Q: What are the two starting sequences?

A: The target is the bacterial large ribosomal subunit protein uL29: MADPLKAQDLRQMSDEQLELLYKERVRDLFALRVQASTQRRDVPMEIRKARRDIARILTVKRERELQRQRQASPAPGQSSST

The binder is an antibody Fv, numbered sequentially along each chain: VH: EVQLVQSGAEVKKPGASVKVSCKASGYTFTDYRIYWVRQAPGQGLEWIGEIYPEDGNTNFNEKFKSRATLTVDTSTSTAYLELSSLRSEDTAVYYCARLYYSSYWGQGTLVTVSS VL: DIQMTQSPSSLSASVGDRVTITCKASQNIIILLAWFQQKPGKAPKGLIRSVDLLQSGVPSRFSGSGSGTDFTLTISSLQPEDFATYYCQQYFNIPYTFGQGTKVEIK

Predicted starting complex, target first:
């Protein structure tokens, strides 16, 4: 995966890959914040990048959740072929 | 792909200085810190310091702070370590690395300090 | 400075063995612990960050555990390419420090 994360790359991942990446980035952000508090009060650029990565991942996850909701509850007038 | 390519081996006399280069490619150079680590022959790893290329901010292992200088040239995507007042115990392989998220290391630069 | 102590200093093992290396910090470093692999004449290679997060391309036979001061690297089924020296590193506070290394040799 290239750094920084691009939305097109994220959209190619499975739901499981996205969830794992999300959890990793949340762990990465936590570690960065501990470092910032122990060394300096300043927020390093890495914290900003981690927050941006998390936001992009959440956007893609949200898009998929909305898509699944539409597929599970088809628009009025649609019917299943079963 | 991310690459860090270091300058070649150096032989120095005690009291001299050495400047090791680390040219980065495959990513936005100013977005990530460059770490410097050394390894004396047959020994473990020792962190020297780090530099953030965007603003030149540095942190040092206090052991090296009086003799080490870290700089960057953003136009060439190159980081530099200069170590002055060299002593025989400074003989080591010197590595640059980018360690955030993924671990990328230069190939190492052997600096030999001998009379 | 935070001292990192690895155990054992060296070990001999056969292909297929389960290998466990421990790392103890002189103070609480929470989860800010990384593991590196190094082969002779080569740069170190990152294996694990934040105790148990595998770096990209690292085989799943590598795993990490622990928190606070006591940490473990496990190789579930040793392969020929795993004979190397392993280092833990704390990045909780500067200076960042490494363990003295554990050499894993073929039996």

Q: Where is the site?

A: It lies mostly on the target's helices, between E24 and R52, with D3, R41 and P44 in loops. All structures and binding outcomes here are computed, not measured. Each step is compared with the parent sequence, the best design so far, and its mutations are kept only if predicted binding improves.

Q: Relative to the parent sequence, is light-chain R49W + Y91V a tighter or a looser binder?

A: Much looser, by prediction. Framework residue R49 forms salt bridges with target E24 and D28, and Y91 hydrogen-bonds through its backbone to target Q35. Tryptophan cannot pair with those acids, a plausible cost, but the variant has no reliable pose to confirm it.

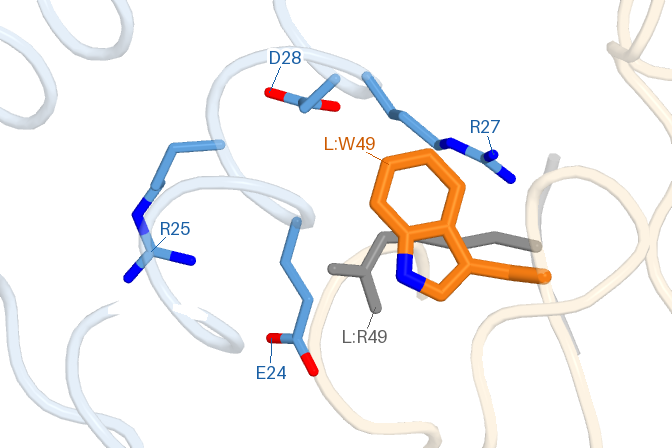
Light-chain R49W near target E24, R25, R27 and D28, with the old side chain gray, the new one orange and target residues blue. Dashes in these pictures mark polar contacts in a single prediction; the discussion ignores those that don't recur across predictions.

Q: Is heavy-chain Y32W + Y52K harmful or helpful to the complex?

A: Very harmful, the model says. Y32 rests against target K49, and Y52 against target M45. Tryptophan adds bulk and lysine brings positive charge near target R41, but with the structure uncertain, either could be responsible.

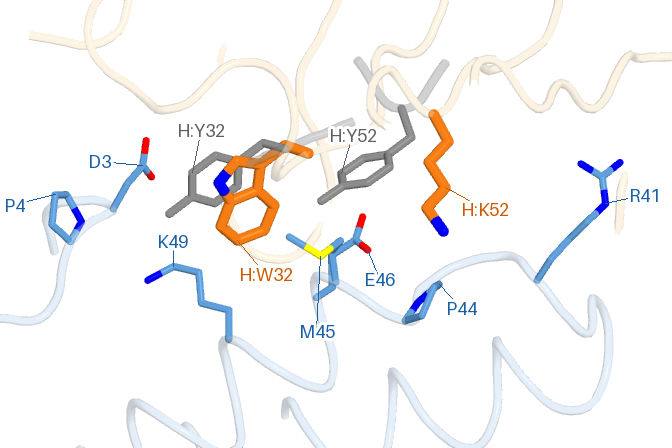
Heavy-chain Y32W + Y52K with target R41, M45 and K49.

Q: Does heavy-chain Y101L + light-chain S50D favour binding or disfavour it?

A: It is predicted to disfavour it strongly. Y101, in CDR-H3, lies against target R25 and D28 and hydrogen-bonds to target D53, while S50 makes a backbone hydrogen bond to target R27. Leucine lacks the ring and hydroxyl, and aspartate adds charge near target D28. No dependable pose emerges to test either explanation.

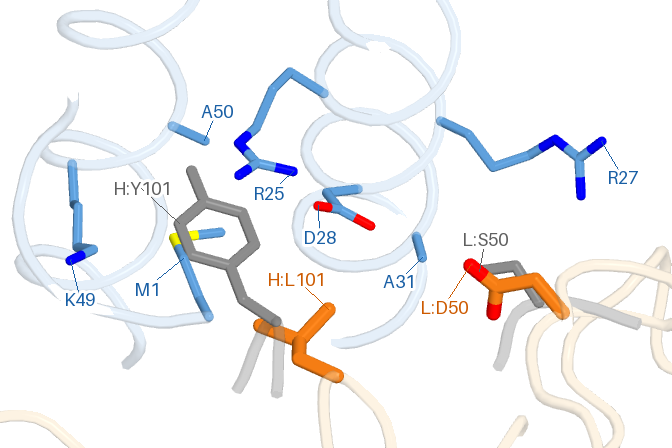
Heavy-chain Y101L + light-chain S50D with target R25, R27 and D28.

Q: Should I prioritize heavy-chain Y101G + light-chain L53F?

A: No, predicted binding falls. Glycine gives up the tyrosine's contacts and only grazes target E24 and D28, and neighbouring heavy-chain Y100 loses its hold on target E46. F53 keeps the leucine's contacts with target E24 and R27 and adds K23, so the missing tyrosine looks the likelier cause.

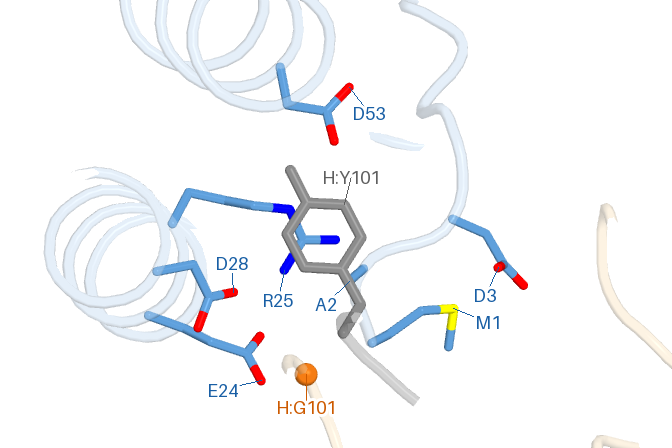
Heavy-chain Y101G with target E24, R25, D28 and D53.

Q: What happens to binding with heavy-chain N59L + light-chain L53F?

A: Predicted binding is roughly unchanged. N59 has no steady contact, whereas leucine reaches target R41, and F53 again extends to target K23. Light-chain L32 loses contact with target Q35, and the added packing brings no net gain. This also strengthens the suspicion about Y101G.

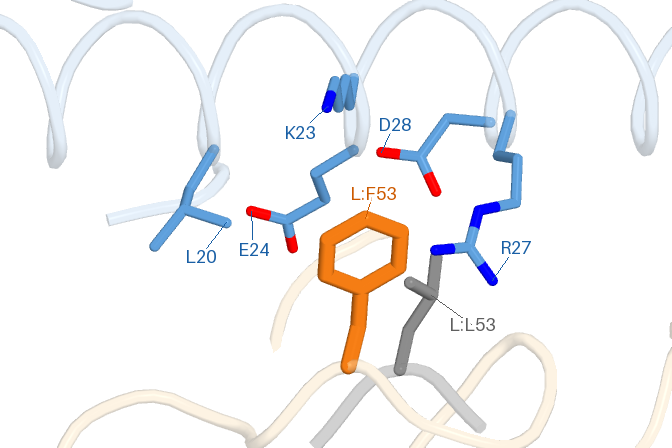
Light-chain L53F with target K23, E24 and R27.

Q: What is the outlook for complex formation with heavy-chain N59G + light-chain F92W?

A: It is predicted to be disfavoured. Position 59 makes no lasting contact before or after. W92 covers target V34 and T38 as phenylalanine does, but its backbone hydrogen bond moves from target T38 to Q39. The salt bridges from heavy-chain R33 to target E46 and heavy-chain R98 to target D3 disappear, suggesting that the binder shifts.

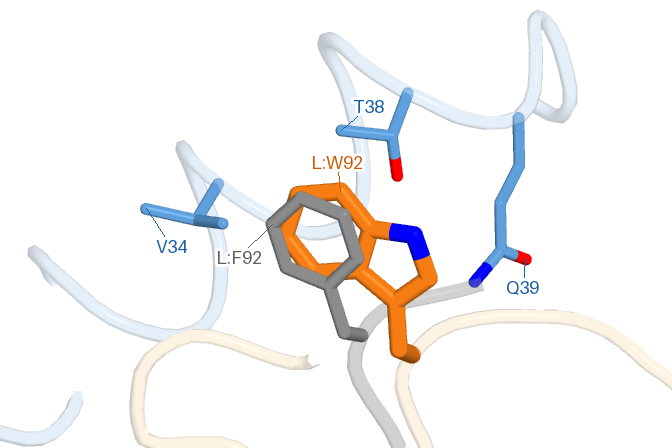
Light-chain F92W with target V34, T38 and Q39.

Q: Does heavy-chain Y32P + light-chain D52E bind more tightly or more loosely?

A: Far more loosely, in the prediction. Proline removes the ring beside target K49 and may distort CDR-H1. Glutamate keeps the charge with which D52 pairs with target R27, but is longer. The variant cannot be placed reliably, so these remain guesses.

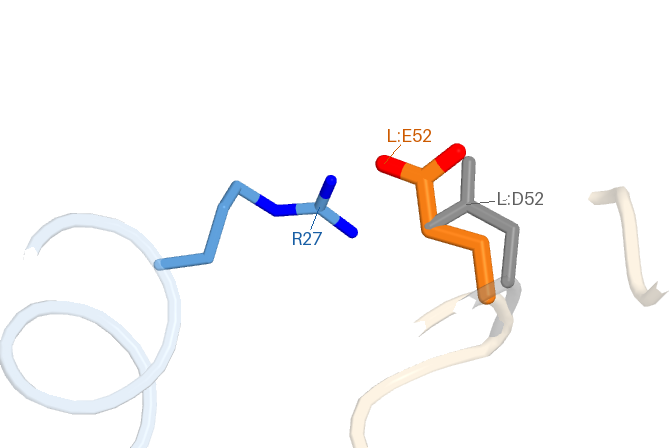
Light-chain D52E, overlaid on the earlier design's pose, with target R27.

Q: Is heavy-chain N57V + light-chain I31L harmful or helpful?

A: Helpful, by prediction, and it becomes the parent sequence. Valine brushes target R41 where asparagine has no steady contact, and L31 trades the isoleucine's packing on target F30 for a glancing touch of R27. Those contacts hardly explain a gain. It may come from new hydrogen bonds, heavy-chain R33 to target Q35 and heavy-chain N59 to target Q39, although heavy-chain Y100 loses its bond to the target E46 backbone. Neither mutation can be credited alone.

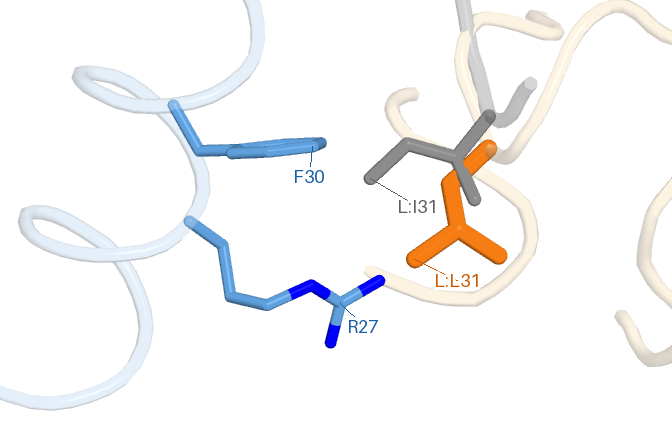
Light-chain I31L with target R27 and F30.

Q: Does heavy-chain V57D + Y101E favour binding or disfavour it?

A: The model says it disfavours it. D57 loses the light touch on target R41. E101 no longer lies along target R25 and only skims target A2, D28 and L32, and the bond from heavy-chain R33 to target Q35 goes. An acid beside target D28 is probably a poor substitute for a ring.

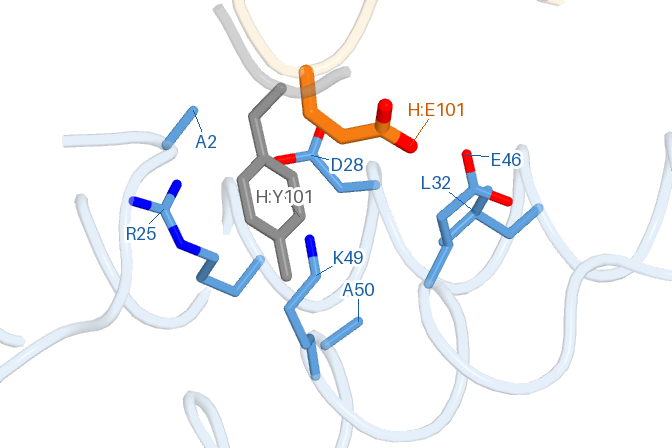
Heavy-chain Y101E with target A2, R25, D28 and L32.

Q: Should light-chain L32Y + N93S be a priority?

A: No, predicted binding drops sharply. L32 sits against target A31 and V34, and N93 against target T38. Tyrosine may be too large for that small hydrophobic patch, and serine shortens the other contact, but the modelled complex is too uncertain to say.

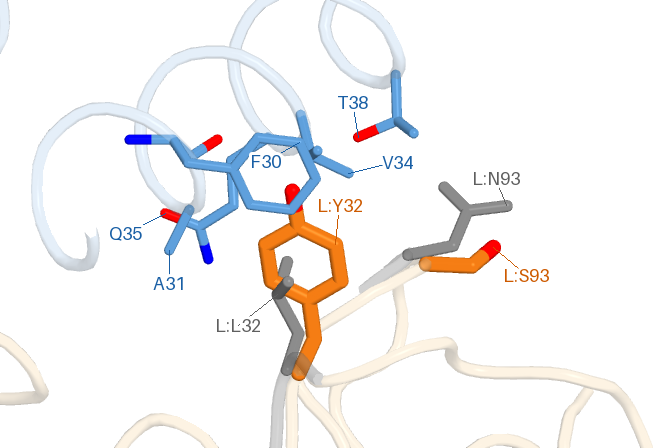
Light-chain L32Y + N93S, overlaid on the earlier design's pose, with target A31, V34 and T38.

Q: What happens if we go with heavy-chain D31Y + Y52D?

A: Predicted binding stays about level. Y31 keeps the aspartate's contact with target K49 and adds M45. D52 swaps the tyrosine's hydrogen bond to target Q39 and packing on R41, P44 and M45 for a salt bridge with R41. Gains and losses may cancel.

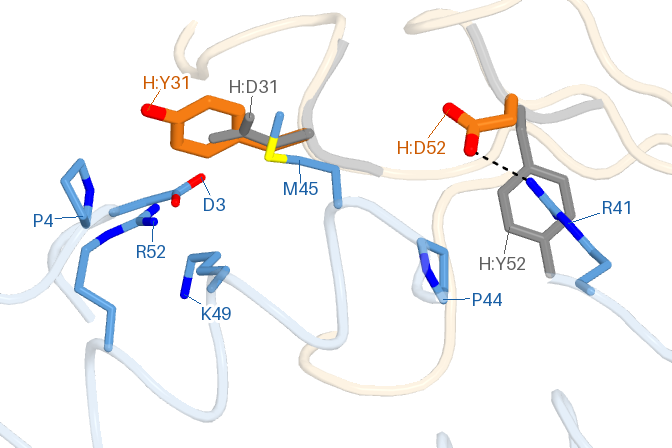
Heavy-chain D31Y + Y52D with target R41, P44, M45 and K49.

Q: How should heavy-chain D31L + D55H affect complex formation?

A: It is predicted to be strongly disfavoured. The pair removes the acid beside target K49 and the one that forms a salt bridge with target R41. There is no trustworthy pose, but D31Y also removes the first acid without a net loss, which makes D55H the stronger suspect.

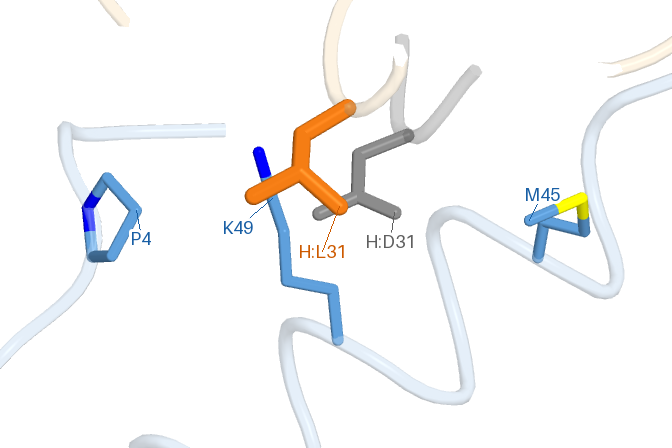
Heavy-chain D31L with target M45 and K49.

Q: Is heavy-chain R33K + D55W a tighter or a looser binder?

A: The prediction is much looser. R33 hydrogen-bonds to target Q35 and holds target E46 by a salt bridge, packing and a backbone hydrogen bond. Lysine keeps the charge but lacks arginine's branched set of hydrogen-bond donors, and tryptophan removes the acid facing target R41. Without a settled pose, the effects cannot be separated.

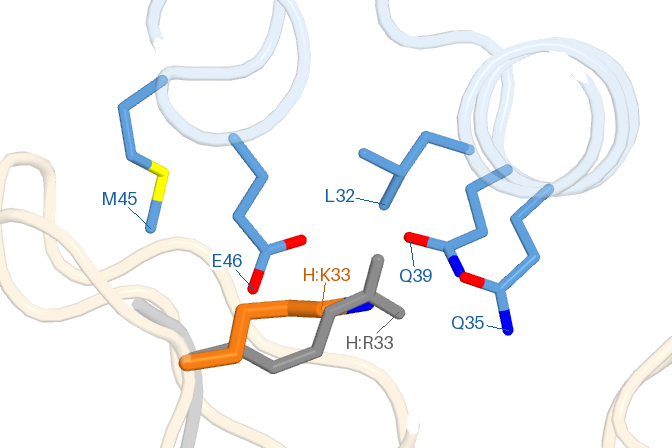
Heavy-chain R33K, overlaid on the earlier design's pose, with target Q35 and E46.

Q: Does heavy-chain D31Y + S103A harm or help the complex?

A: It is predicted to help, and becomes the parent sequence. Y31 again spans target M45 and K49, while position 103 has no steady contact as serine or alanine. Heavy-chain Y52 leaves target M45, but heavy-chain E54 gains a salt bridge with target R41, packing on P44 and a hydrogen bond to the M45 backbone. The ring plausibly suits the long methionine and lysine side chains, though S103A could contribute indirectly.

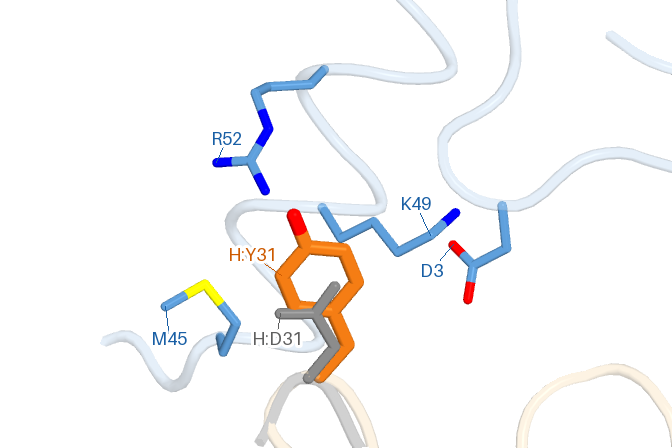
Heavy-chain D31Y with target M45 and K49.

Q: Is binding favoured or disfavoured by heavy-chain D55T + Y101R?

A: Disfavoured, according to the model. T55 loses the salt bridge with target R41, and heavy-chain E50 and Y52 lose their hydrogen bonds to target Q39. R101 keeps the packing on target R25 and D28 and pairs with target D53, but its charge sits near target R25 and K49. This mixed-charge patch seems to suit a neutral ring better than either charge.

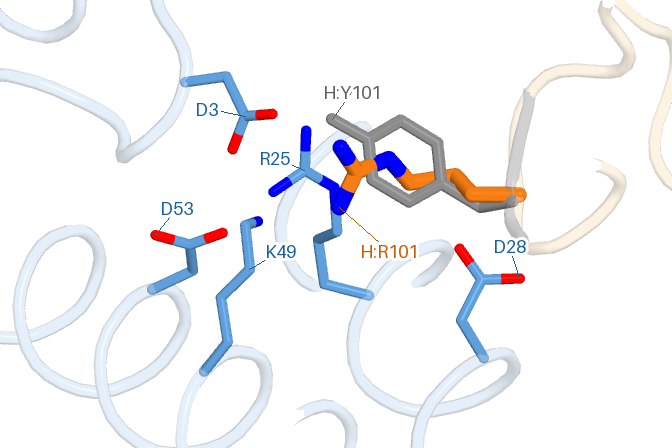
Heavy-chain Y101R with target R25, D28, K49 and D53.

Q: Should I prioritize light-chain L31V + Y91L?

A: There is no particular reason to, as predicted binding barely moves. V31 leaves target R27 and packs against F30. L91 keeps the backbone hydrogen bond to target Q35, which needs no ring, though light-chain Y96 loses its bond to that glutamine. This hints that R49W is the costly partner of Y91V, but valine is not leucine.

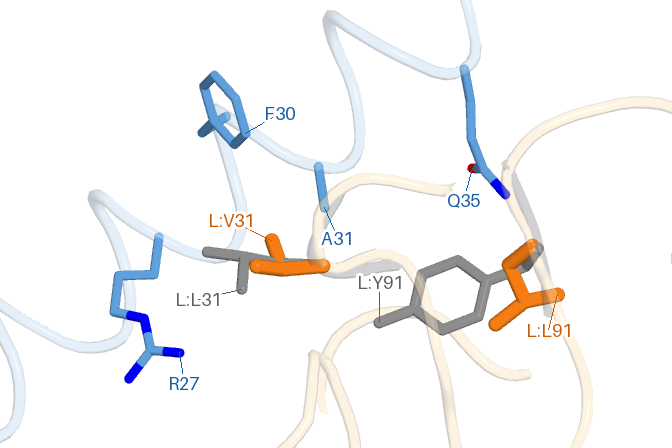
Light-chain L31V + Y91L with target R27, F30 and Q35.

Q: What happens with heavy-chain Y27N + light-chain F92L?

A: Very little, by prediction. N27 gives up a faint contact with target D3. L92 loses the packing on target V34 and T38 but keeps the backbone hydrogen bond to T38, and heavy-chain Y100 loses contact with target D28 and L32. That bond may matter more than the ring, which would fit the decline when it shifts in the F92W variant.

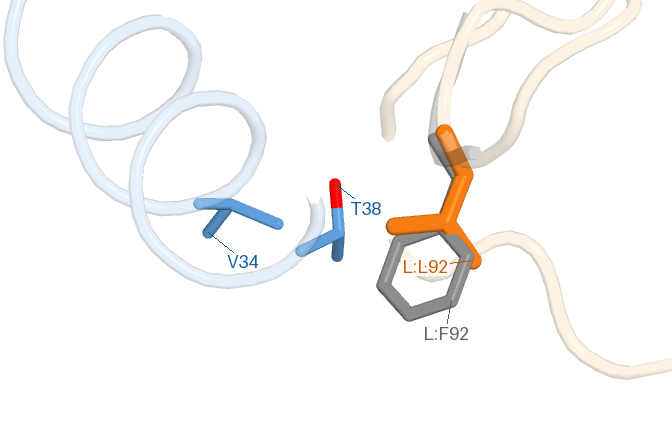
Light-chain F92L with target V34 and T38.

Q: What is the forecast for complex formation with heavy-chain Y52A + D55A?

A: It is predicted to be disfavoured. Neither alanine holds on to the target, so the tyrosine's hydrogen bond to target Q39, its packing on R41 and P44, and the aspartate's salt bridge with R41 all vanish. Heavy-chain E54 also releases target R41 and P44, and heavy-chain E50 releases target Q39, suggesting that these CDR-H2 contacts support one another.

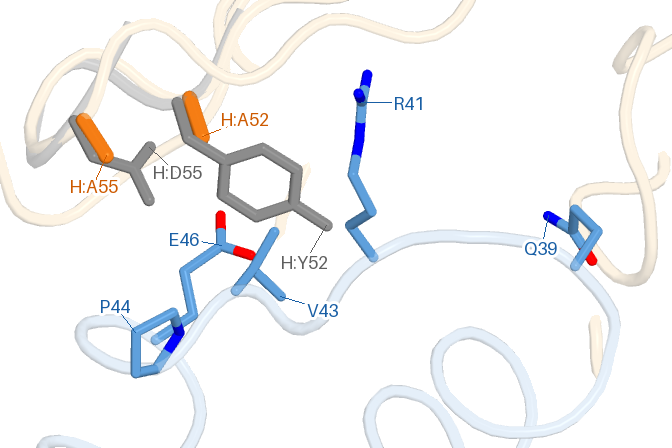
Heavy-chain Y52A + D55A with target Q39, R41 and P44.

Q: Which design comes out best?

A: The one carrying heavy-chain D31Y + N57V + S103A and light-chain I31L. It has a confidently modelled interface and is predicted to bind far better than the start: VH: EVQLVQSGAEVKKPGASVKVSCKASGYTFTYYRIYWVRQAPGQGLEWIGEIYPEDGVTNFNEKFKSRATLTVDTSTSTAYLELSSLRSEDTAVYYCARLYYSAYWGQGTLVTVSS VL: DIQMTQSPSSLSASVGDRVTITCKASQNIILLLAWFQQKPGKAPKGLIRSVDLLQSGVPSRFSGSGSGTDFTLTISSLQPEDFATYYCQQYFNIPYTFGQGTKVEIK

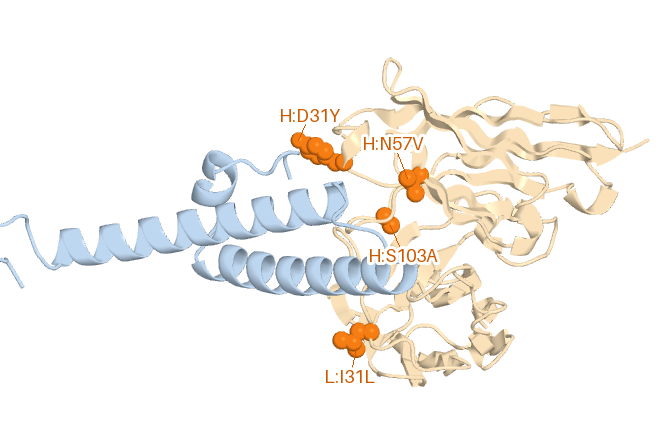
The final complex, with the target pale blue, the binder pale orange and side chains that differ from the start as orange spheres.

Q: What does this target want from a binder?

A: The predictions favour matching its charges locally. Heavy-chain E54 and D55 supply acids for target R41, and heavy-chain R33 links target E46 and Q35. Light-chain R49 pairs with target E24 and D28, and light-chain D52 with target R27. Heavy-chain E50, Y52 and N59 and light-chain Y96 offer hydrogen bonds to target Q39.

They also favour heavy-chain tyrosines at 31 and 32 around target K49, and at 101 against target R25 and D28, with a compact hydrophobic residue at light-chain 32 for target A31 and V34. Light-chain 91 and 92 bond through the backbone and appear to tolerate leucine.

Every mutation comes with a partner, so individual effects are inferred. Still, the predictions argue against removing the acid at heavy-chain 55, replacing heavy-chain Y32 or Y101, enlarging light-chain 32 or 92, or assuming that a swap is safe because it keeps the charge.